# Fitting a helical minibinder to a class I SAM-dependent methyltransferase

A lysine on a loop of the target, a class I SAM-dependent methyltransferase, lies against two helices of the starting 74-residue minibinder. All structures and binding outcomes described here come from computation rather than measurement.

Target sequence: MENYYYSKNPNVEHDEKYWNFELLGHEFTFVTDNGVFSKNTVDYGSRVLLNALATTDLSGAILDVGCGYGPIGLALAKKAPAVTVDMVDVNELALELAQKNAAQNDIENVNIFASSIYENVTKTDYQLIVTNPPIRAGKAVVHEILEAAKEHLAVGGKLVAVLQKKQGAPSAKKKMEAVFGNCEVILKDKGYFILQSVKES

Starting binder: MSERLRELRRQYRELVRKALSGKVPFDEELEDEFAELMWDFMLLAMDVEDEREKRELKRMVAILDYVYEERKAQ

This is the structural model for those sequences.
């Protein structure tokens, strides 16, 4: 009785919500938790990032940094079954949801694991790193995600980030330009900027 | 009354004065300065504990956004 309200897994499965959403031409059923992800829709920034990559040829290995419940990484994995998509986050509930979402949508070409930014990322030859970074975590965290990406990319590999014009995109662009020697805004949509840098050497 | 808030208010006054002077075009550089300052104010609003200060900082973001949109529409 006393532990009923304070059980080891209080309300996690009772707070889960299932909803459908189409990404990159594929129908997904997502599970989310009201305490972490309070909406029955994919974040618009994540949708704009995926739209910017809709015609991109995907190959090799991809990394999704700050994957959340998996909308970006899982959509890319579904679009390109021959690639491998690594998906990392620090939030253990988010990782649990991402794993459930992978299984629920029959996506097997993913590796989902805990990492504070790149702390547990050992691969250095990704062809693509994508991120919808946590702007609320502050400029230092956002800029570290962008700066440290270069050492995890193969030559010719790309970092693609979504940020809002009014919430981080200008300074992110300057940071990416300083680190990579280049940064392009490849798509703008409703104040969301998709920033791309290429590792040239 | 923190040092960070005083610095942000100083930047705010300079930026708004510059934008409304009519002597400087509202170019990409000035747009970026507004955007960066809005982010700085928003982050500070998340860190302060006093609800009155938090609400005031959010209003400052709204004012910056208003000036940004009005000048951009010209």
């Amino acid at each position: 009785m006393e532990n009923y309200y304070y059980s080891k897994n209080p309300n996690v499965e009772h707070d889960e919500k299932y909803w459908n959403f189409e990404l990159l031409g594929h129908e997904f059923t997502f599970v989310t938790d009201n305490g972490v992800f309070s909406k029955n829709t994919v974040d618009y920034g994540s949708r704009v990032l995926l739209n910017a990559l809709a015609t991109t040829d995907l190959s090799g290995a991809i990394l999704d940094v700050g994957c959340g419940y998996g909308p970006i990484g899982l959509a890319l994995a579904k679009k390109a079954p021959a690639v491998t998509v690594d998906m990392v986050d620090v939030n253990e509930l988010a990782l649990e949801l991402a794993q459930k979402n992978a299984a629920q949508n029959d996506i097997e070409n993913v590796n989902i694991f805990a990492s504070s930014i790149y702390e547990n990322v050992t691969k250095t030859d990704y062809q693509l790193i994508v991120t919808n970074p946590p702007i609320r975590a502050g400029k230092a965290v956002v800029h570290e995600i962008l700066e440290a990406a270069k050492e995890h990319l193969a030559v010719g590999g790309k970092l693609v980030a979504v940020l809002q014009k009014k919430q981080g995109a200008p300074s992110a662009k300057k940071k990416m330009e300083a680190v990579f020697g280049n940064c392009e805004v490849i798509l703008k949509d409703k104040g969301y900027f998709i920033l791309q840098s290429v590792k040239e050497s | 009354m923190s040092e960070r808030l005083r610095e942000l208010r100083r930047q705010y006054r300079e930026l708004v004065r510059k934008a409304l002077s009519g002597k400087v075009p509202f170019d990409e550089e000035l747009e970026d300065e507004f955007a960066e300052l809005m982010w700085d104010f928003m982050l500070l609003a998340m860190d302060v504990e006093d609800e009155r200060e938090k609400r005031e900082l959010k209003r400052m973001v709204a004012i910056l956004d208003y000036v940004y949109e009005e000048r951009k529409a010209q």

Residues numbered up to 74 below belong to the binder, and higher numbers belong to the target. Each round is built on, and compared with, the best design so far.

## Round 1: M42Q and M46F

What happens when two methionines on binder helix 2 become glutamine and phenylalanine?

Result: The predicted effect is positive. Met42 only rests against the target's Gln167, whereas Gln42 hydrogen-bonds to it, plausibly a better match for an amide. Phe46 takes over the packing against Arg136. Both substitutions carry forward, and either could be responsible.

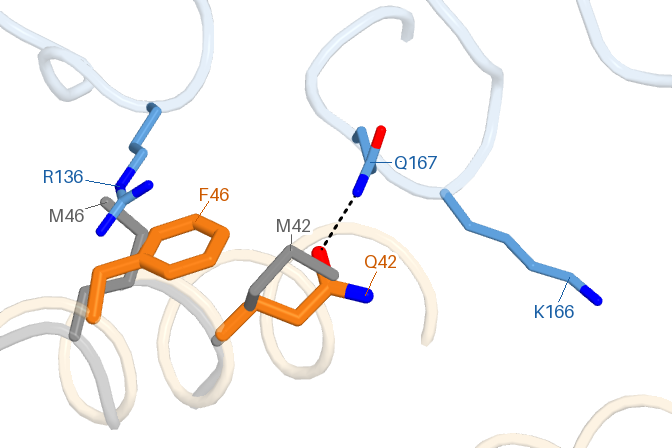
M42Q and M46F, with old side chains gray, new ones orange, and target Arg136, Lys166 and Gln167 blue. These views use one predicted model apiece and draw its polar contacts as dashes; the discussion ignores those that don't recur across predictions.

## Round 2: D32E and W39F

How does helix 2 fare with a longer acid and a smaller ring?

Result: The pair has a negative predicted effect. The salt bridge from position 32 moves from the target's Lys165 to Lys174. Phe39 keeps most of tryptophan's contacts but misses Val142, and Leu43 leaves Arg136, suggesting a looser fit.

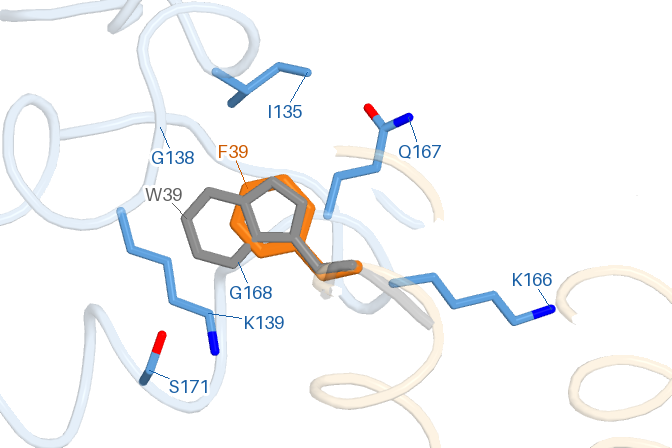
W39F among target residues including Ile135, Lys139 and Gln167.

## Round 3: E36R and M38W

What follows from reversing a charge and enlarging a methionine on helix 2?

Result: The predicted effect is strongly negative, and the binder cannot be placed reliably. Glu36 normally pairs with the target's Lys139 and hydrogen-bonds to Ser171, so arginine probably trades attraction for repulsion. Replacing Met38, which lies against Lys166, may contribute.

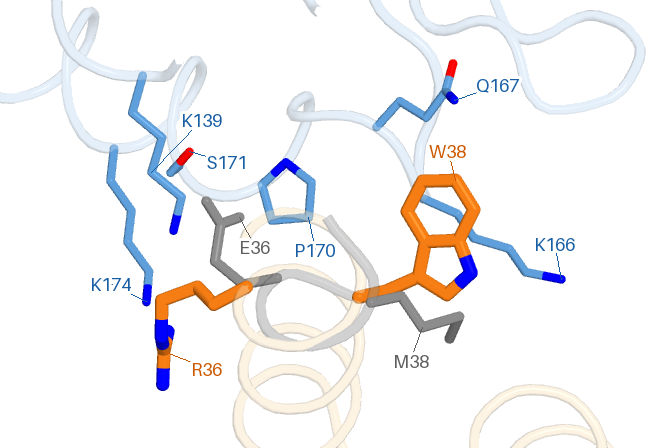
E36R and M38W laid onto the earlier pose, near target Lys139, Lys166 and Ser171.

## Round 4: A35I and L43M

What if one hydrophobic side chain on helix 2 gains a branch and another loses one?

Result: The prediction turns sharply negative, with no dependable pose. Ala35 just grazes the target's Lys165, Lys166 and Pro170, where isoleucine may fit awkwardly. Methionine could also alter the packing that Leu43 provides against Arg136 and Gly138.

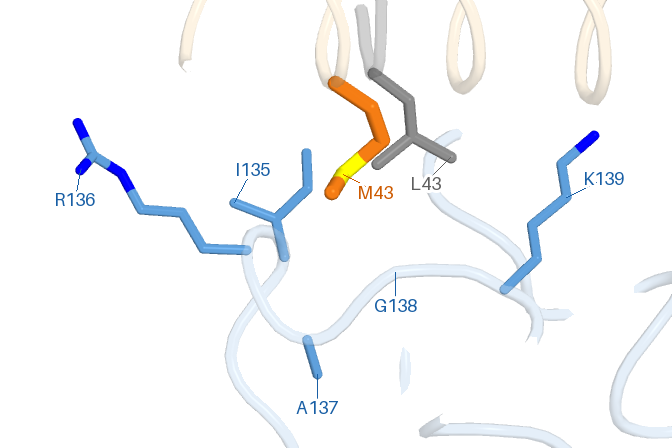
L43M beside target residues Ile135 through Lys139.

## Round 5: Q42S, F46E and Y68W

How do serine and glutamate on helix 2 combine with tryptophan on helix 3?

Result: Their predicted effect is negative. Glu46 replaces packing on the target's Arg136 with a salt bridge, and Trp68 reaches Lys165 as well as Lys166. The short Ser42, however, loses the hydrogen bond to Gln167, which may outweigh those additions.

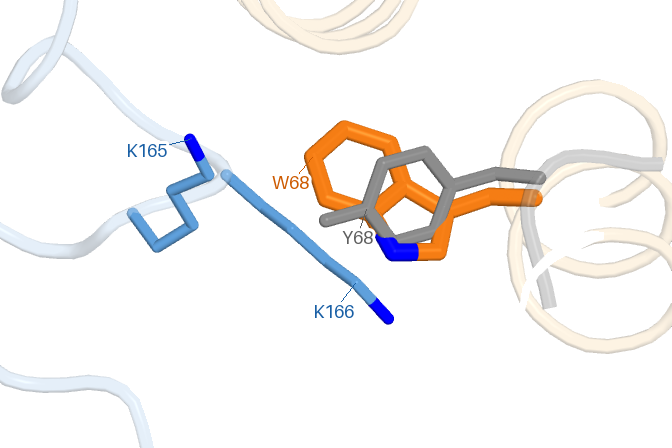
Y68W beside target Lys165 and Lys166.

## Round 6: E31D, D40P and D65E

What happens when two acids change length and another becomes proline?

Result: A large negative effect is predicted, and the pose is uncertain. Proline removes Asp40's charge beside the target's Lys139 and probably distorts helix 2. Lengthening Asp65 could disturb its bridge to Lys166, while Glu31 has only a marginal contact with Lys165 to lose.

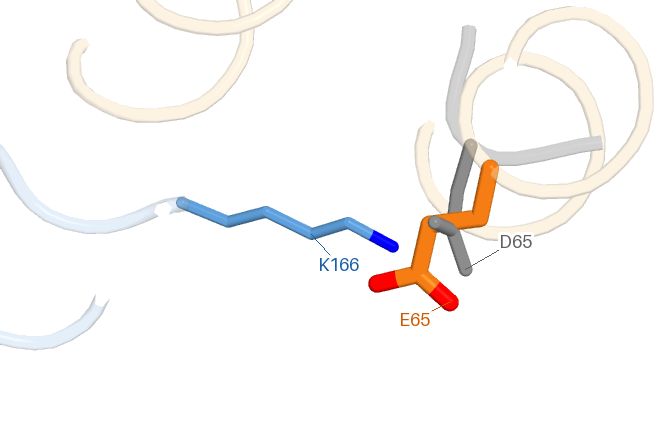
D65E next to target Lys166.

## Round 7: E36F, M38Q and W39Q

What if helix 2 trades an acid for a ring, and two hydrophobic residues for amides?

Result: The predicted effect is heavily negative, and no reliable arrangement emerges. Phenylalanine cannot reproduce Glu36's polar bonds to the target's Lys139 and Ser171. The glutamines likely pack less well than Met38 on Lys166 and Trp39 on Ile135 and Val142.

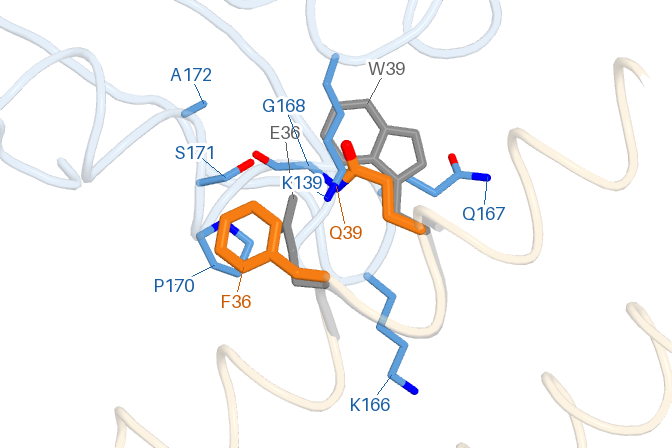
W39Q and E36F laid onto the earlier pose, near target Lys139, Gln167 and Ser171.

## Round 8: M38W and Q42N

How does helix 2 respond to a bulky ring and a shorter amide?

Result: The prediction is negative. Trp38 extends methionine's packing on the target's Lys166 to Lys165, and Asn42 hydrogen-bonds to the Lys166 backbone instead of Gln167. Asp32 switches from Lys165 to Lys174 and Trp39 loses Ile135, so the cost may lie in these neighbouring changes.

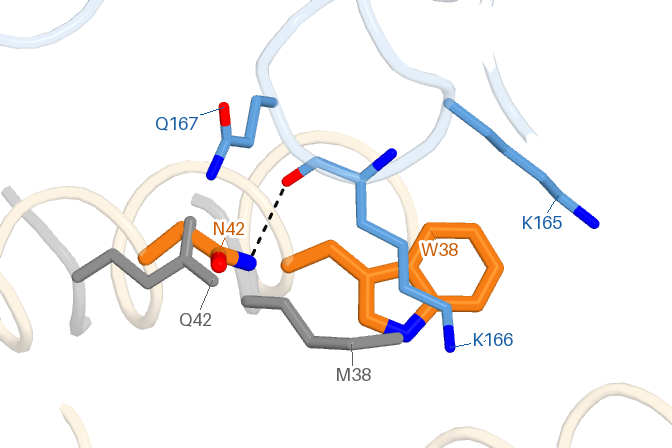
Q42N and M38W with target Lys165, Lys166 and Gln167.

## Round 9: E36T, W39F and L43M

What comes of shrinking two interface residues and making another more flexible?

Result: Together they have a negative predicted effect. Thr36 loses glutamate's bonds to the target's Lys139 and Ser171, while Phe39 misses Ile135 and Val142. Met43 touches Ile135 in place of Arg136, and Gln42 loses its bond to Gln167. The thinner polar network is a plausible cause.

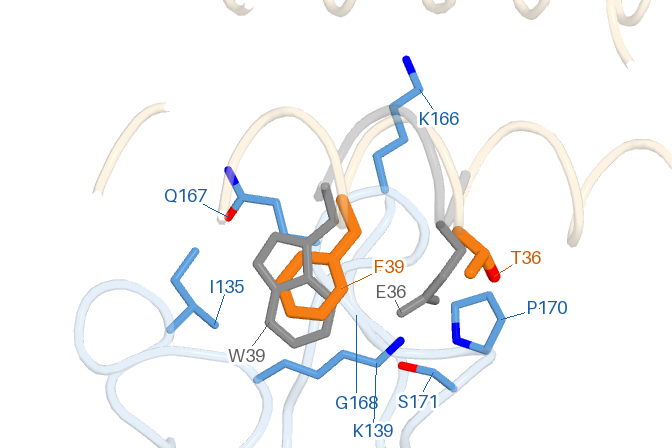
W39F and E36T near target Ile135, Lys139 and Ser171.

## Round 10: A35Y, F46Q and Y68D

What if position 35 gains a ring while positions 46 and 68 give theirs up?

Result: On balance, the predicted effect is negative. Tyr35 presses on target residues that alanine only brushes, and Gln46 hydrogen-bonds to the Arg136 backbone. However, Asp68 hardly reaches Lys166, Met38 leaves it, and Asp32 loses its bridge to Lys165. Uncovering Lys166 may be costly.

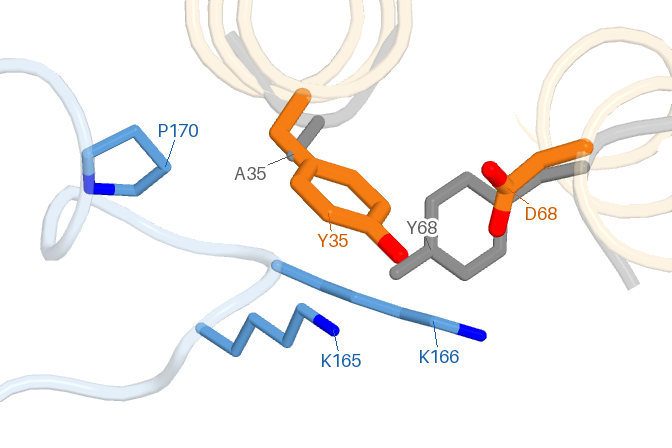
A35Y and Y68D around target Lys165, Lys166 and Pro170.

## Round 11: E31D, E36G and L43E

How does rearranging the acids along helix 2 play out?

Result: The computed effect is strongly negative, leaving no trustworthy pose. Glycine removes Glu36's bonding groups and may loosen the helix. Glu43 puts a charge where leucine meets the target's Arg136 and Gly138. The part played by Asp31 is unclear.

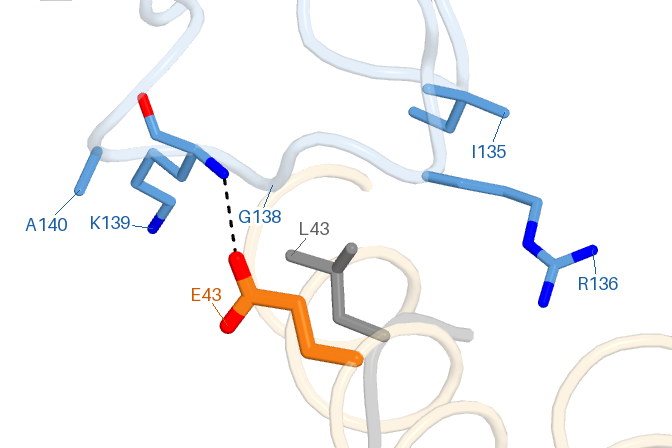
L43E near target Arg136, Gly138 and Lys139.

## Round 12: F34L, W39Y and R71M

What does tyrosine do at position 39, alongside two substitutions outside the interface?

Result: A positive effect is predicted. Tyr39 gives up the target's Val142 but keeps tryptophan's other packing and hydrogen-bonds to the Ile135 backbone, which phenylalanine's ring cannot do. Glu31 settles against Lys165, and Leu43 leaves Arg136. The hydroxyl may explain the gain, though Leu34 and Met71 could act indirectly. All three carry forward.

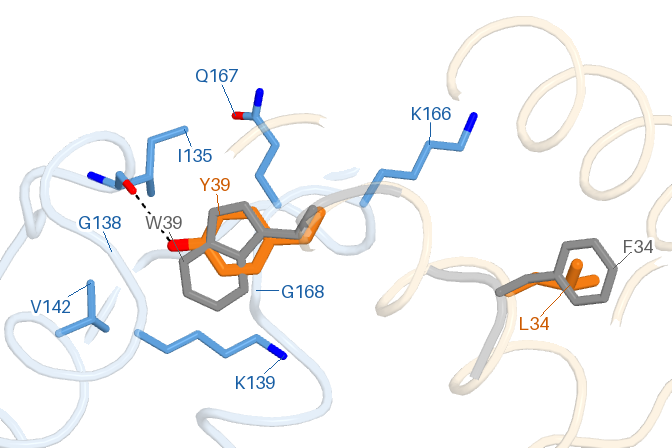
W39Y and F34L, with target residues including Ile135, Lys139 and Gln167.

## Round 13: D32M, Y39N and L43W

What happens when helix 2 drops an acid, shrinks position 39 and enlarges position 43?

Result: The predicted effect is severely negative, with no convincing placement. Methionine cannot keep Asp32's salt bridge to the target's Lys165, and asparagine probably leaves much of Tyr39's space empty. Tryptophan may crowd Gly138, where leucine rests.

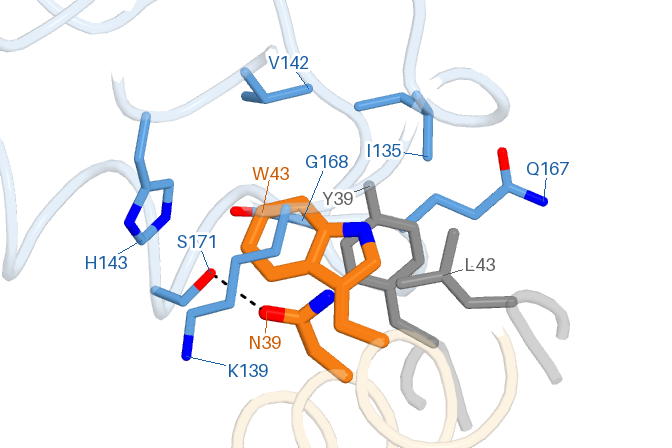
Y39N and L43W near target Ile135, Lys139 and Val142.

## Round 14: E31Q, D32E and E36W

What if two acids on helix 2 become neutral and another grows longer?

Result: This set is strongly negative in the prediction, and its pose is unresolved. Tryptophan cannot supply Glu36's bridge to the target's Lys139 and likely disrupts the bonds to Ser171. The other substitutions alter both acids beside Lys165.

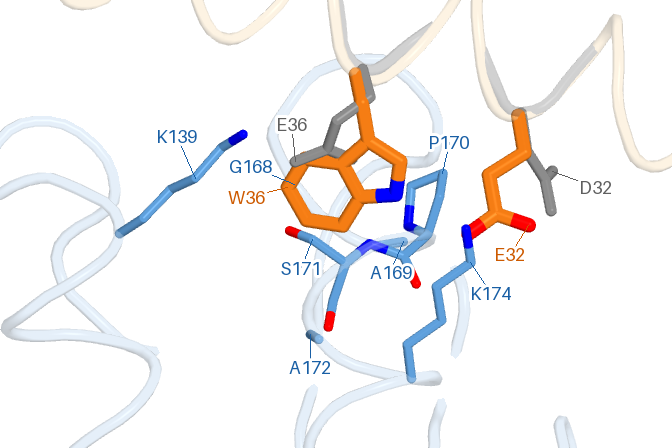
E36W and D32E laid onto the earlier pose, near target Lys139, Ser171 and Lys174.

## Round 15: L5F, E29R and E70R

Does it matter if each helix changes at a position with no stable target contact?

Result: The predicted effect is positive. The new side chains also make no lasting contact. Elsewhere, Gln42 adds a hydrogen bond to the target's Lys166 backbone, and Leu43 leaves Gly138. The contacts do not clearly explain the gain. All three substitutions carry forward.

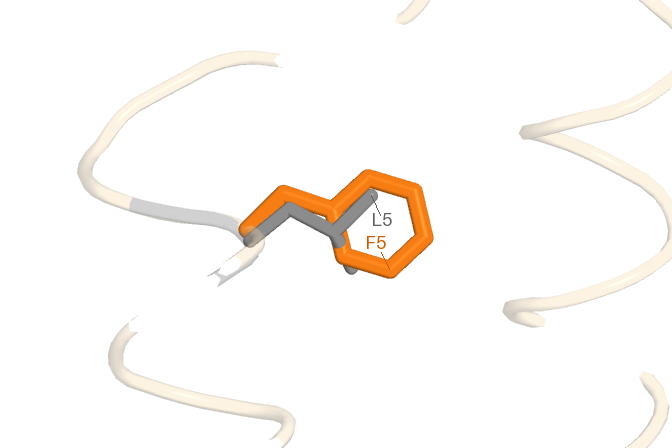
L5F, with no target residue close enough to draw.

## Round 16: M38W, Y39I and F46W

How does helix 2 fare with isoleucine at position 39 and tryptophans at 38 and 46?

Result: The prediction is deeply negative, without a reliable pose. Branched isoleucine probably cannot copy tyrosine's flat fit against the target's Ile135, Lys139, Gln167 and Gly168. The tryptophans add bulk where Met38 meets Lys166 and Phe46 meets Ile135 and Arg136.

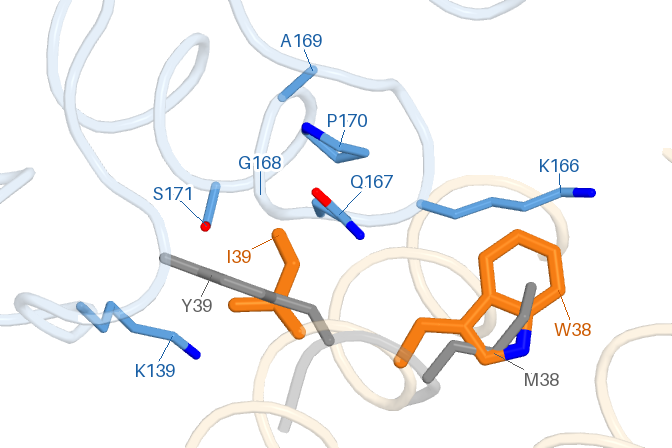
Y39I and M38W laid onto the earlier pose, near target Lys139, Lys166 and Gln167.

## Round 17: A35E and F46I

What follows when alanine becomes an acid and phenylalanine becomes isoleucine on helix 2?

Result: The predicted effect is large and negative, and the binder shifts. Position 35 leaves the target's Lys165 to hydrogen-bond with Ser171, while Glu31 and Asp32 abandon Lys165 for Lys174. Ile46 keeps Arg136 but loses Ile135. The new acid may draw the helix into a poorer alignment.

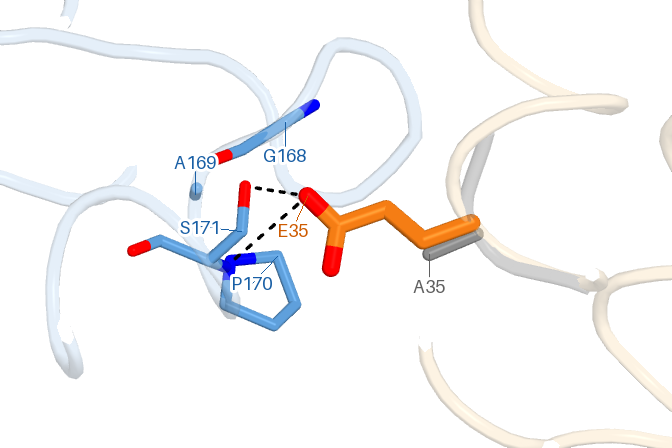
A35E near target Gly168, Pro170 and Ser171, with the old binder laid onto the new pose.

## Round 18: E31M, D32F and D40A

What if three acids on helix 2 become nonpolar?

Result: A strongly negative effect is predicted, and the binder finds no dependable position. Glu31 and Asp32 pair with the target's Lys165, and Asp40 with Lys139. None of the replacements can form a salt bridge, which likely explains the loss.

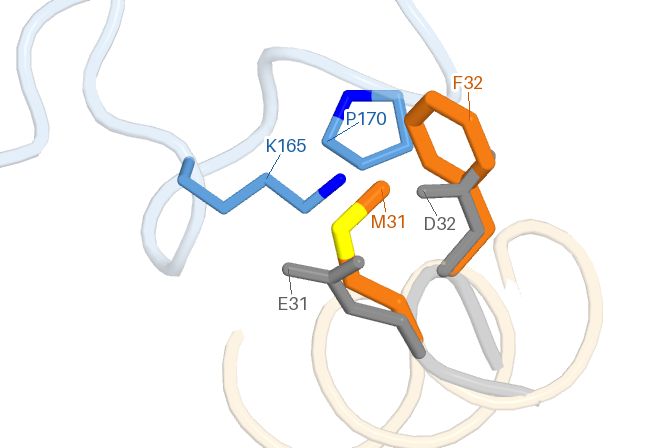
D32F and E31M laid onto the earlier pose, beside target Lys165 and Pro170.

## The best design overall

The round 15 design is best, with predicted binding far better than the start and a confidently modelled interface. It carries L5F, E29R, F34L, W39Y, M42Q, M46F, E70R and R71M.

Final binder: MSERFRELRRQYRELVRKALSGKVPFDERLEDELAELMYDFQLLAFDVEDEREKRELKRMVAILDYVYERMKAQ

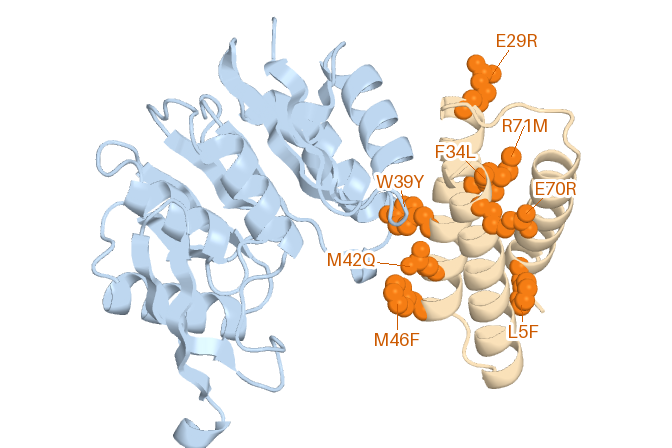
The final complex, with the target pale blue, the binder pale orange and side chains that differ from the start as orange spheres.

## What this target wants

Every round combines substitutions, so preferences at single positions are inferences.

The predictions favor binder acids facing the target's lysines: Glu31 and Asp32 at Lys165, Glu36 and Asp40 at Lys139, and Asp65 and Glu69 at Lys166. Glu36 also hydrogen-bonds to Ser171, and every design replacing it fares worse.

For packing, they favor tyrosine or tryptophan at position 39, Leu43 beside Lys139, Phe46 against Ile135 and Arg136, and Met38 and Tyr68 along Lys166. At position 42, glutamine has the reach to hydrogen-bond with both Gln167 and the Lys166 backbone.

The predictions disfavor designs that remove the interface acids, enlarge Ala35, put tryptophan at position 38, strip the ring from position 39, or introduce proline or glycine into helix 2.